A leucine on one of the target's helices sits between two phenylalanines of the starting nanobody, one reaching in from CDR1 and the other from CDR3. Beside it run a strand and a loop carrying several acidic side chains, so the site is part oily and part charged. The target is a HicB family antitoxin from a type II toxin-antitoxin system of a Dehalococcoidia bacterium.

Target sequence: MSEAIEAVVHFKVTVRSVEHEGYWTTKALETGIVTAGPTRDEAEARNGEAHILLVRRVKRLGLVALAEFMDAHRIDYEIGDPALANRSAEQLPLAA

Starting nanobody: QVQLQESGGGLVQPGGSLRLSCAASGFPFSLFPLRWYRQAPGEEREFVAFINARGDRTNYADSVKGRFTISRDNGKNTLYLQMNSLKPEDTAVYFCVAPNNDFRLSWGQGTQVTVSS

Co-folded model of the target and the binder:
Amino acid sequence: MSEAIEAVVHFKVTVRSVEHEGYWTTKALETGIVTAGPTRDEAEARNGEAHILLVRRVKRLGLVALAEFMDAHRIDYEIGDPALANRSAEQLPLAA
Amino acid sequence: QVQLQESGGGLVQPGGSLRLSCAASGFPFSLFPLRWYRQAPGEEREFVAFINARGDRTNYADSVKGRFTISRDNGKNTLYLQMNSLKPEDTAVYFCVAPNNDFRLSWGQGTQVTVSS
Repeated sequence: MSEAIEAVVHFKVTVRSVEHEGYWTTKALETGIVTAGPTRDEAEARNGEAHILLVRRVKRLGLVALAEFMDAHRIDYEIGDPALANRSAEQLPLAA
Repeated sequence: QVQLQESGGGLVQPGGSLRLSCAASGFPFSLFPLRWYRQAPGEEREFVAFINARGDRTNYADSVKGRFTISRDNGKNTLYLQMNSLKPEDTAVYFCVAPNNDFRLSWGQGTQVTVSS
């Protein structure tokens, strides 16, 4: 076994999605990130993807940097297998 | 270097109580979520309890809900597990678990809990 497998970071963001004429926007309350899509599902999926990329970038800076980022944004997180259970309707469960 | 040292295990009769402690060092304790796991002989390691960094959110395995309470003291860098109404099936080595710098899990040495009539 030569490869090291980095553990997955599990977290959730709280989103609000709004319909406009012909498109949707989704905003994450913890980060303020807004995304858009032709449907609610697409706007929310893009919001999740944006957060996965952001957390992966912070993750490259190390665990302490990630921990400080999560604390500053009031985002609960887990490393490894998720122990947090139920998703509310307003939360996107994400894995980075 | 993450260091975790469990204590407080022992032999107890069914229905009894124990309080486990985990002294932690080598990381900013208050920023890290923490877990307890256990392992009975011949079994895989089993999740027991989770607590977030602030200490205000917890989760438990179904088998221990209502009997076990995870808590933390960020001022003393110590994680706790209060175990009440102990049963023979709670017999196991109990491990404190924290994330480490390579985004893997660090495990303590474990403390033995034996519940027997």

Every structure and every shift in binding described here comes from computation, not experiment. Each variant is made from the parent, the best design so far, and compared with it. Edits are always in the nanobody, and numbering runs sequentially along each chain, without an antibody numbering scheme.

Problem: F32 in CDR1 rests on the target's L63 and A67. F to Y at position 32: keep or toss, binding-wise?

Solution: Keep; predicted binding improves, and this variant becomes the parent. Y32 touches the same residues, while the nanobody's L31 picks up the target's E68 and its P99 picks up L63. The hydroxyl shows no hydrogen bond, so the gain may come from slightly better seating against the helix.

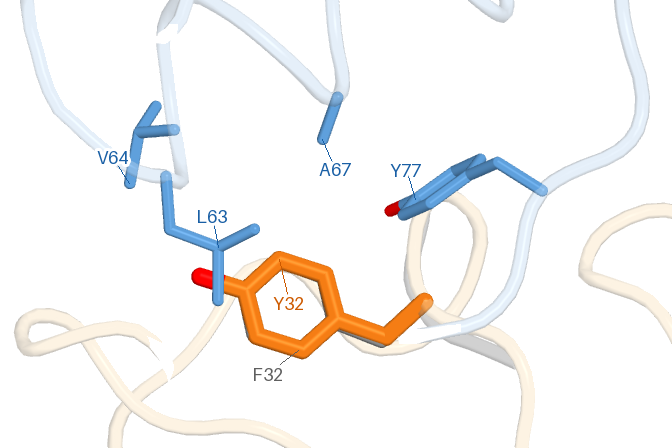
F to Y at position 32, with the old side chain gray, the new one orange, and target residues L63, V64, A67 and Y77 blue. Dashes in these pictures mark polar contacts in a single prediction; the text goes by what most predictions agree on, which may be fewer bonds.

Problem: In CDR3, N101 grazes the target's L63 and V64, and R104 lies against its A4. Would a variant with N to S at position 101 and R to G at position 104 outcompete the parent?

Solution: Yes, it is predicted to, and both edits carry forward. The new residues make only glancing contact, and the nanobody's F103 even loses a backbone hydrogen bond to the target's A7. The contacts don't explain the gain, and neither edit can be credited alone.

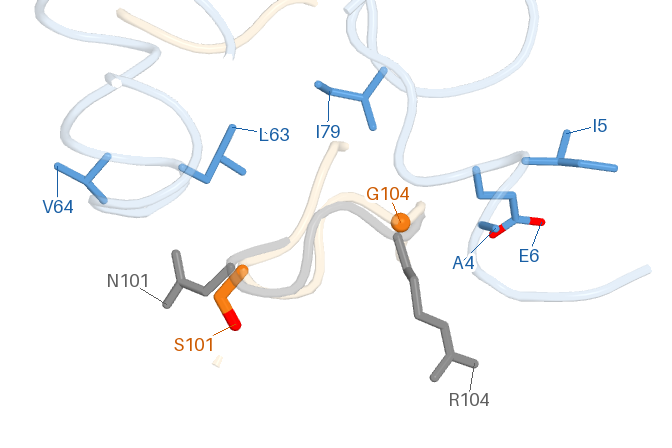
N to S at position 101 and R to G at position 104, near the target's A4, E6, L63, V64 and I79.

Problem: L31 in CDR1 lies on the target's A67, E68 and D71, and its backbone hydrogen bonds to the target's Y77. How does a variant with L to F at position 31 bind compared with the parent?

Solution: More weakly, by prediction, so leucine stays. F31 keeps all those contacts, leaving no obvious cause. A rigid ring may simply fit this helix surface less comfortably.

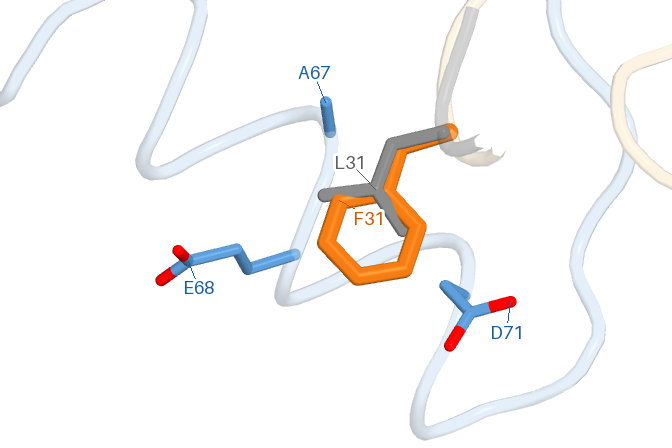
L to F at position 31, beside the target's A67, E68 and D71.

Problem: L105 in CDR3 leans on the target's I79. Is L to S at position 105 neutral as far as binding goes?

Solution: No, it is predicted to be detrimental, and the parent stands. Serine makes no lasting contact, and the nanobody's R35 loses its hydrogen bond to the I79 backbone. A small polar side chain probably cannot cover isoleucine as leucine does.

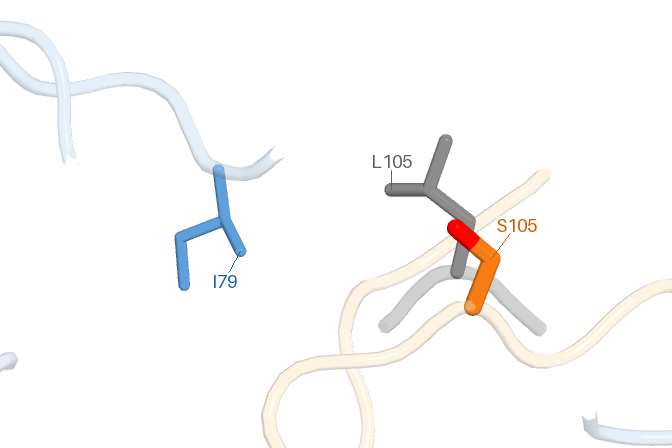
L to S at position 105, next to the target's I79.

Problem: L31 lies along the target's helix, and P33, also in CDR1, sits against the target's Y77. L to V at position 31 with P to K at position 33: keep or toss?

Solution: Toss; predicted binding worsens sharply. No reliable model of the complex emerges. Valine shortens the reach to the helix and lysine replaces a compact ring with a long charged chain, so either could be responsible.

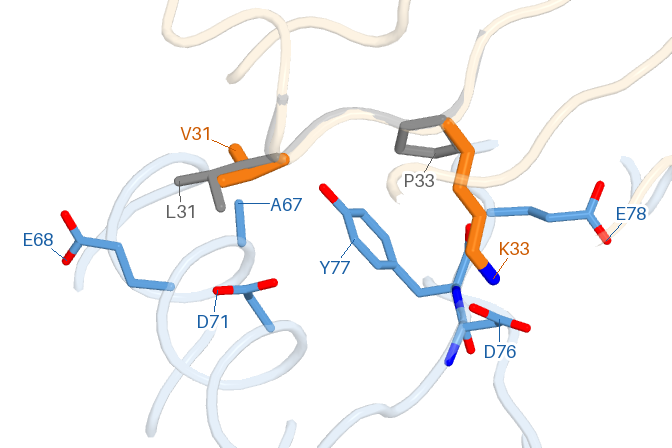
L to V at position 31 and P to K at position 33, overlaid on the parent's pose near the target's A67, D71 and Y77.

Problem: P28 in CDR1 touches the target's V64. Would a variant with P to A at position 28 outcompete the parent?

Solution: No, it is expected to lose badly. Alanine does not stay in touch with the target. Proline likely offers both a nonpolar surface for V64 and a stiff backbone that shapes CDR1.

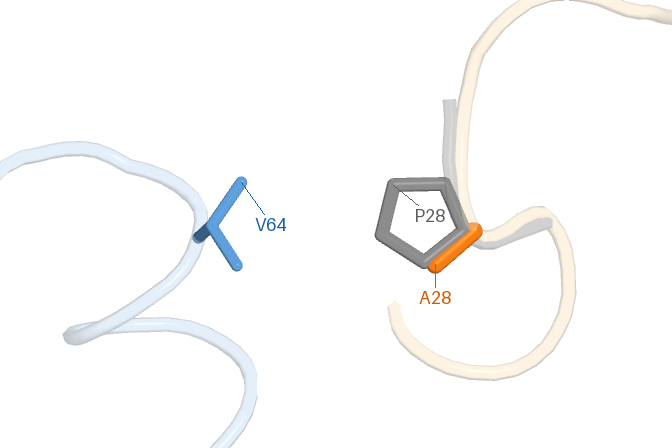
P to A at position 28, beside the target's V64.

Problem: N59 in CDR2 hydrogen bonds to the backbone of the target's A83 and touches its L84, while S101 brushes its L63. How does a variant with N to F at position 59 and S to M at position 101 bind?

Solution: Far more weakly than the parent, in the prediction, and its placement is uncertain. Phenylalanine cannot make asparagine's side-chain hydrogen bond, and methionine may crowd the helix, but the two effects cannot be separated.

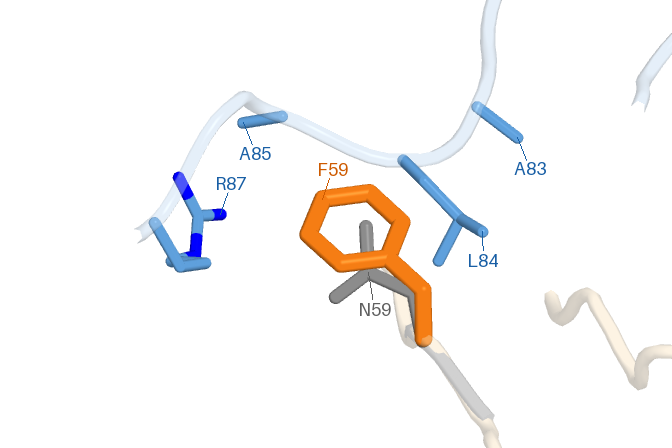
N to F at position 59, overlaid on the parent's pose near the target's A83, L84, A85 and R87.

Problem: P33 rests on the target's Y77, and N100 in CDR3 just reaches its L63. Is P to A at position 33 with N to I at position 100 a neutral change?

Solution: No, it is predicted to be very detrimental, with no dependable binding pose. Both variants that replace P33 fare badly, hinting that its ring matters, although each carries a second edit.

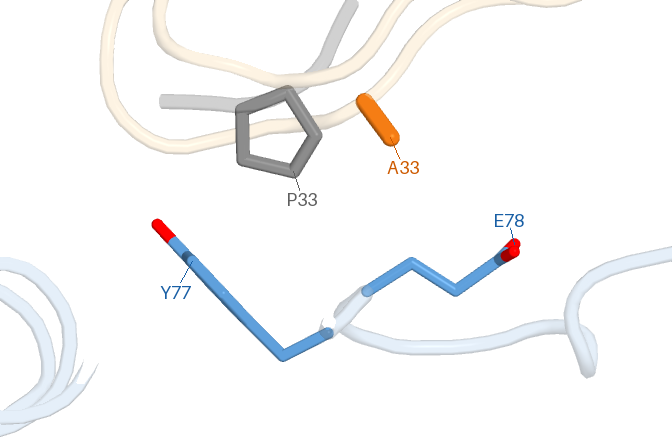
P to A at position 33, near the target's Y77 and E78.

Problem: R54 in CDR2 forms a salt bridge with the target's D71 and lies against the like-charged R74. R to E at position 54: keep or toss?

Solution: Toss; computed binding falls steeply, and the model cannot settle on a pose. Glutamate might look like a partner for R74, but it would also face the target's D71 and nearby D76. Those acids probably dominate.

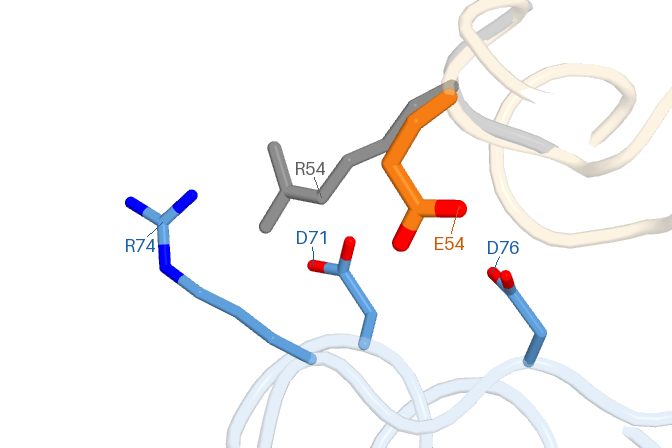
R to E at position 54, overlaid on the parent's pose near the target's D71, R74 and D76.

Problem: F103 in CDR3 nestles among the target's A7, V9, K59, G62 and L63. Would a variant with F to R at position 103 outcompete the parent?

Solution: No, it is predicted to lose by a wide margin. Arginine finds no stable contact, and the nanobody's L105 comes off the target's I79. A largely nonpolar pocket edged by lysine is probably a poor home for positive charge.

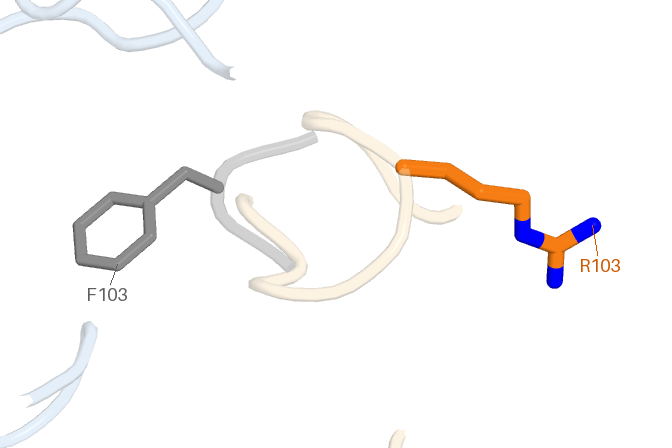
F to R at position 103, with the parent overlaid on the new pose and no target residue close enough to draw.

Problem: Y32 covers the target's L63 and A67, and F103 meets L63 from the pocket. How does a variant with Y to D at position 32 and F to M at position 103 bind?

Solution: Much more weakly than the parent, as modelled. The nanobody lands differently, with D32 hydrogen bonding to the target's S88 and M103 grazing its R16. Losing both rings around L63 plausibly removes what anchors the original pose.

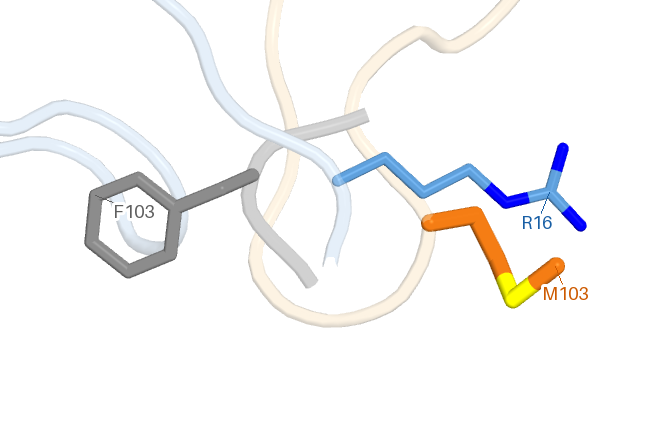
F to M at position 103, with the parent overlaid on the new pose near the target's R16.

Problem: N52 in CDR2 touches and hydrogen bonds to the target's D76, and L105 contacts its I79. Is N to L at position 52 with L to S at position 105 neutral?

Solution: No, the predicted harm is large, and no trustworthy pose appears. The serine edit does less damage alone, so leucine likely adds to it by putting a nonpolar group against a carboxylate.

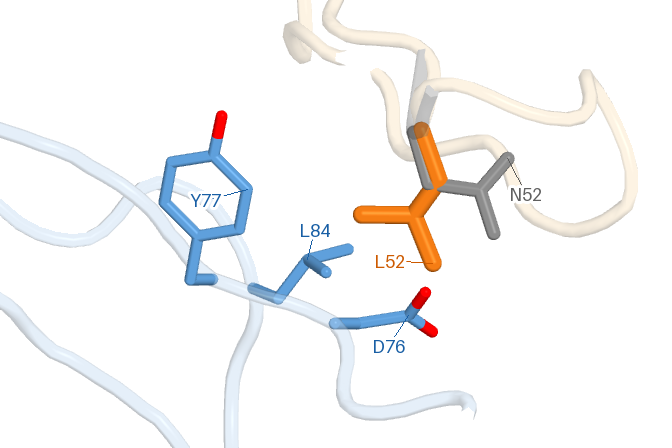
N to L at position 52, overlaid on the parent's pose near the target's D76, Y77 and L84.

Problem: F103 occupies the pocket, while G104 skims the target's E6 and I79. F to G at position 103 with G to R at position 104: keep or toss?

Solution: Toss; predicted binding is far worse. G103 only brushes the target's A7 and I79, R104 holds no contact, and L105 loses I79. Since the starting design also has R104, the emptied pocket is the likelier cause.

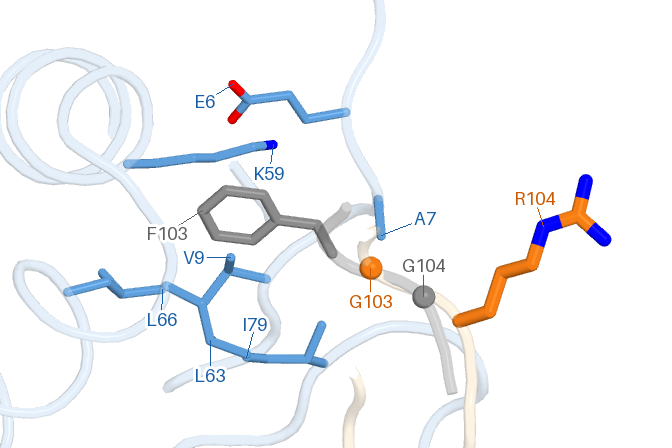
F to G at position 103 and G to R at position 104, near the target's A7, V9, K59, L63 and I79.

Problem: L31 sits on the target's A67, E68 and D71, and F50 in CDR2 on its E78, A83 and L84. Would a variant with L to F at position 31 and F to Y at position 50 outcompete the parent?

Solution: No, it is expected to fall far behind. F31 shifts to the target's V64, which the nanobody's P28 loses. Y50 hydrogen bonds to the backbone of the target's Y77 but gives up A83 and L84. The result is worse than with F31 alone, suggesting that the new bond does not repay the lost packing.

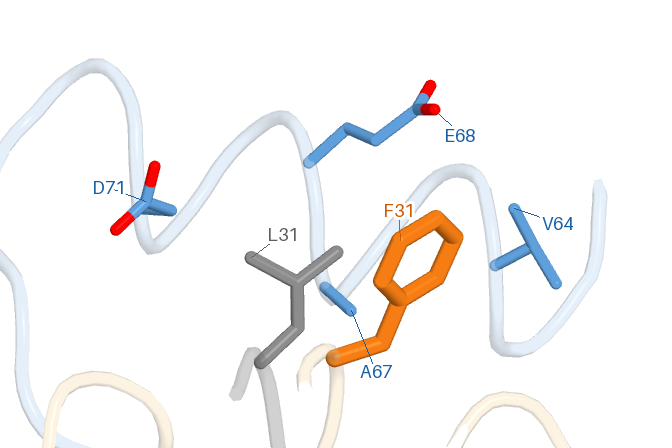
L to F at position 31, beside the target's V64, A67, E68 and D71.

Problem: Y32 and F103 flank the target's L63. How does a variant with Y to G at position 32 and F to Y at position 103 bind?

Solution: It is predicted to bind far more weakly than the parent. G32 loses the helix and only grazes the target's Y77. Y103 stays in the pocket and adds hydrogen bonding to the backbone of the target's K59, G62 and L63, so the missing ring at position 32 is the stronger suspect.

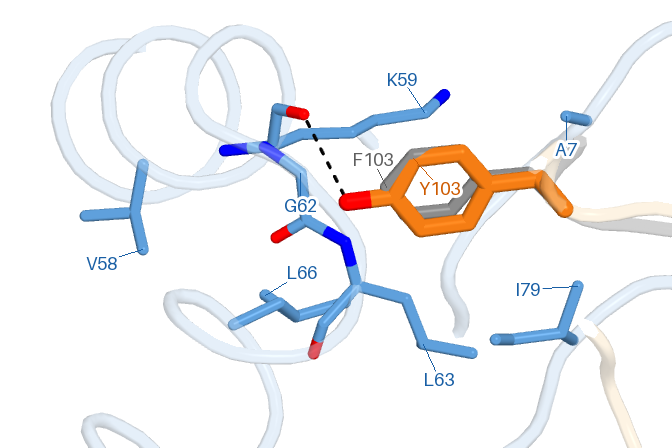
F to Y at position 103, among the target's A7, K59, G62, L63, L66 and I79.

Problem: F50 lies on the target's E78, A83 and L84, and F103 sits in the pocket. Is F to I at position 50 with F to Y at position 103 neutral?

Solution: No, it is predicted to be beneficial, and this variant becomes the parent. I50 keeps phenylalanine's partners. Y103 again hydrogen bonds to the backbone around the target's G62, this time with Y32 in place, and the nanobody's R57 gains a bond to the backbone of the target's A85. A ring that both fills the pocket and bonds to its edge is a plausible explanation, though isoleucine may share the credit.

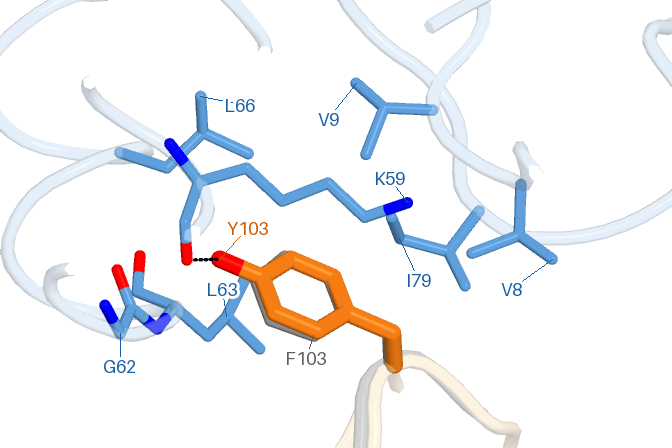
F to Y at position 103, among the target's V9, K59, G62, L63 and L66.

Problem: Y103 now contacts the target's V9, K59, G62, L63 and L66, with hydrogen bonds to the backbone there. Y to L at position 103: keep or toss?

Solution: Toss; predicted binding drops a long way. Leucine touches the target's A7, K59 and L63 but loses V9, G62, L66 and the hydrogen bonds. Being hydrophobic is apparently not enough without the reach of a ring.

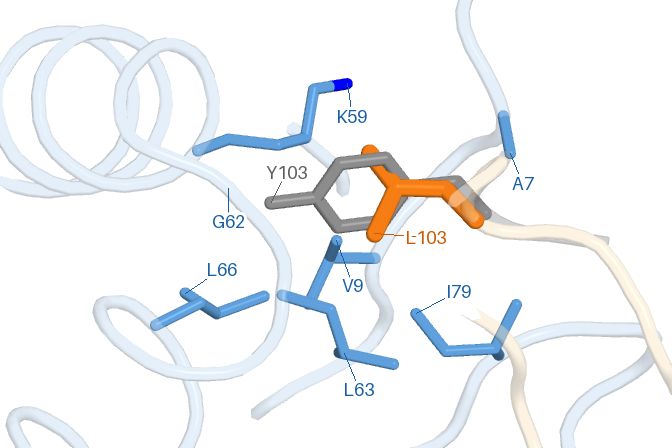
Y to L at position 103, near the target's A7, V9, K59, G62, L63 and L66.

Problem: R35 in CDR1 forms a salt bridge with the target's E78, touches its G80, and hydrogen bonds to the backbone of its I79 and D81. Would a variant with R to E at position 35 outcompete the parent?

Solution: No, it is predicted to lose heavily. The nanobody adopts another pose, where E35 pairs with the target's own R57 and R60. At the original site, glutamate would probably repel E78 and could not donate arginine's hydrogen bonds.

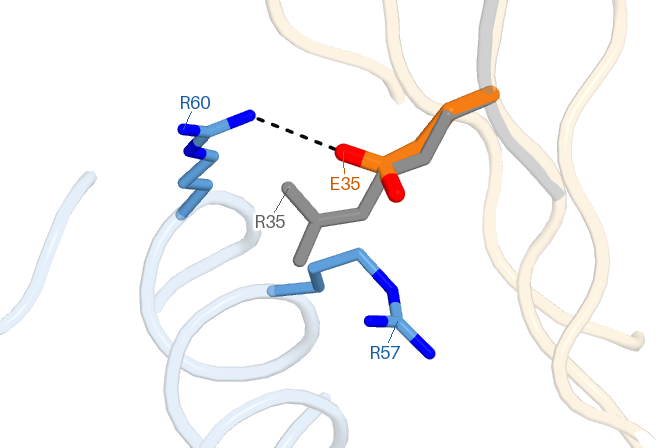
R to E at position 35, with the parent overlaid on the new pose near the target's R57 and R60.

Problem: P99 in CDR3 sits against the target's I79. How does a variant with P to L at position 99 bind?

Solution: Far more weakly than the parent, by prediction, with no convincing pose. Leucine is also nonpolar, so the trouble may be its bulk or the loss of proline's restraint on the loop.

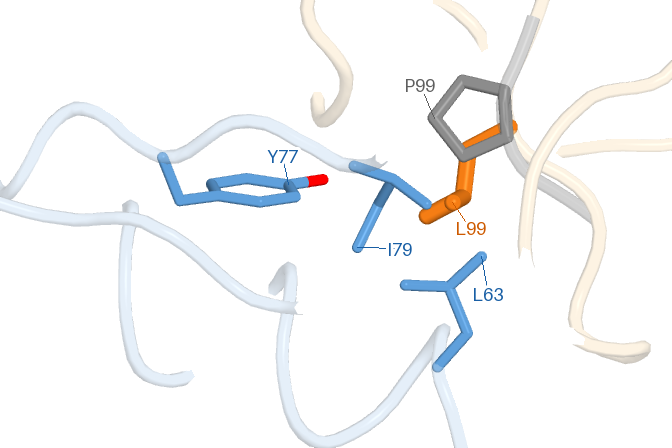
P to L at position 99, overlaid on the parent's pose near the target's L63, Y77 and I79.

The best design overall carries five edits: F to Y at positions 32 and 103, F to I at position 50, N to S at position 101, and R to G at position 104. It is predicted to bind far better than the starting nanobody, with a confidently modelled interface.

Final nanobody: QVQLQESGGGLVQPGGSLRLSCAASGFPFSLYPLRWYRQAPGEEREFVAIINARGDRTNYADSVKGRFTISRDNGKNTLYLQMNSLKPEDTAVYFCVAPNSDYGLSWGQGTQVTVSS

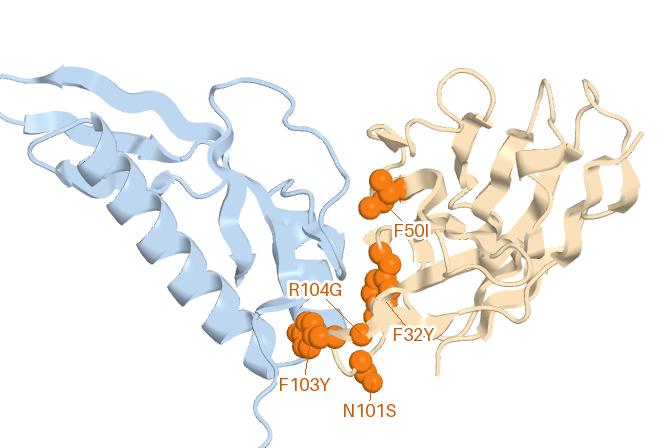
The whole final complex, with the target pale blue, the nanobody pale orange, and side chains that differ from the start as orange spheres.

The predictions favor aromatic rings on both sides of the target's L63. The best design has tyrosine at nanobody position 32 over the helix, and at position 103, where it fills the pocket and bonds to the backbone. Around these, the predictions favor leucines at 31 and 105 and prolines at 28, 99 and probably 33. Isoleucine suits position 50, and small residues suit 101 and 104, though these appear only in paired edits.

On the polar side, the predictions favor arginine at nanobody position 35 facing the target's E78, arginine at 54 near its D71, and probably asparagines at 52 and 59 for hydrogen bonds to its D76 and A83. They disfavor acids at 35 or 54, a ring at 31, serine at 105, replacing the prolines, and removing the ring at 103 or, most likely, at 32.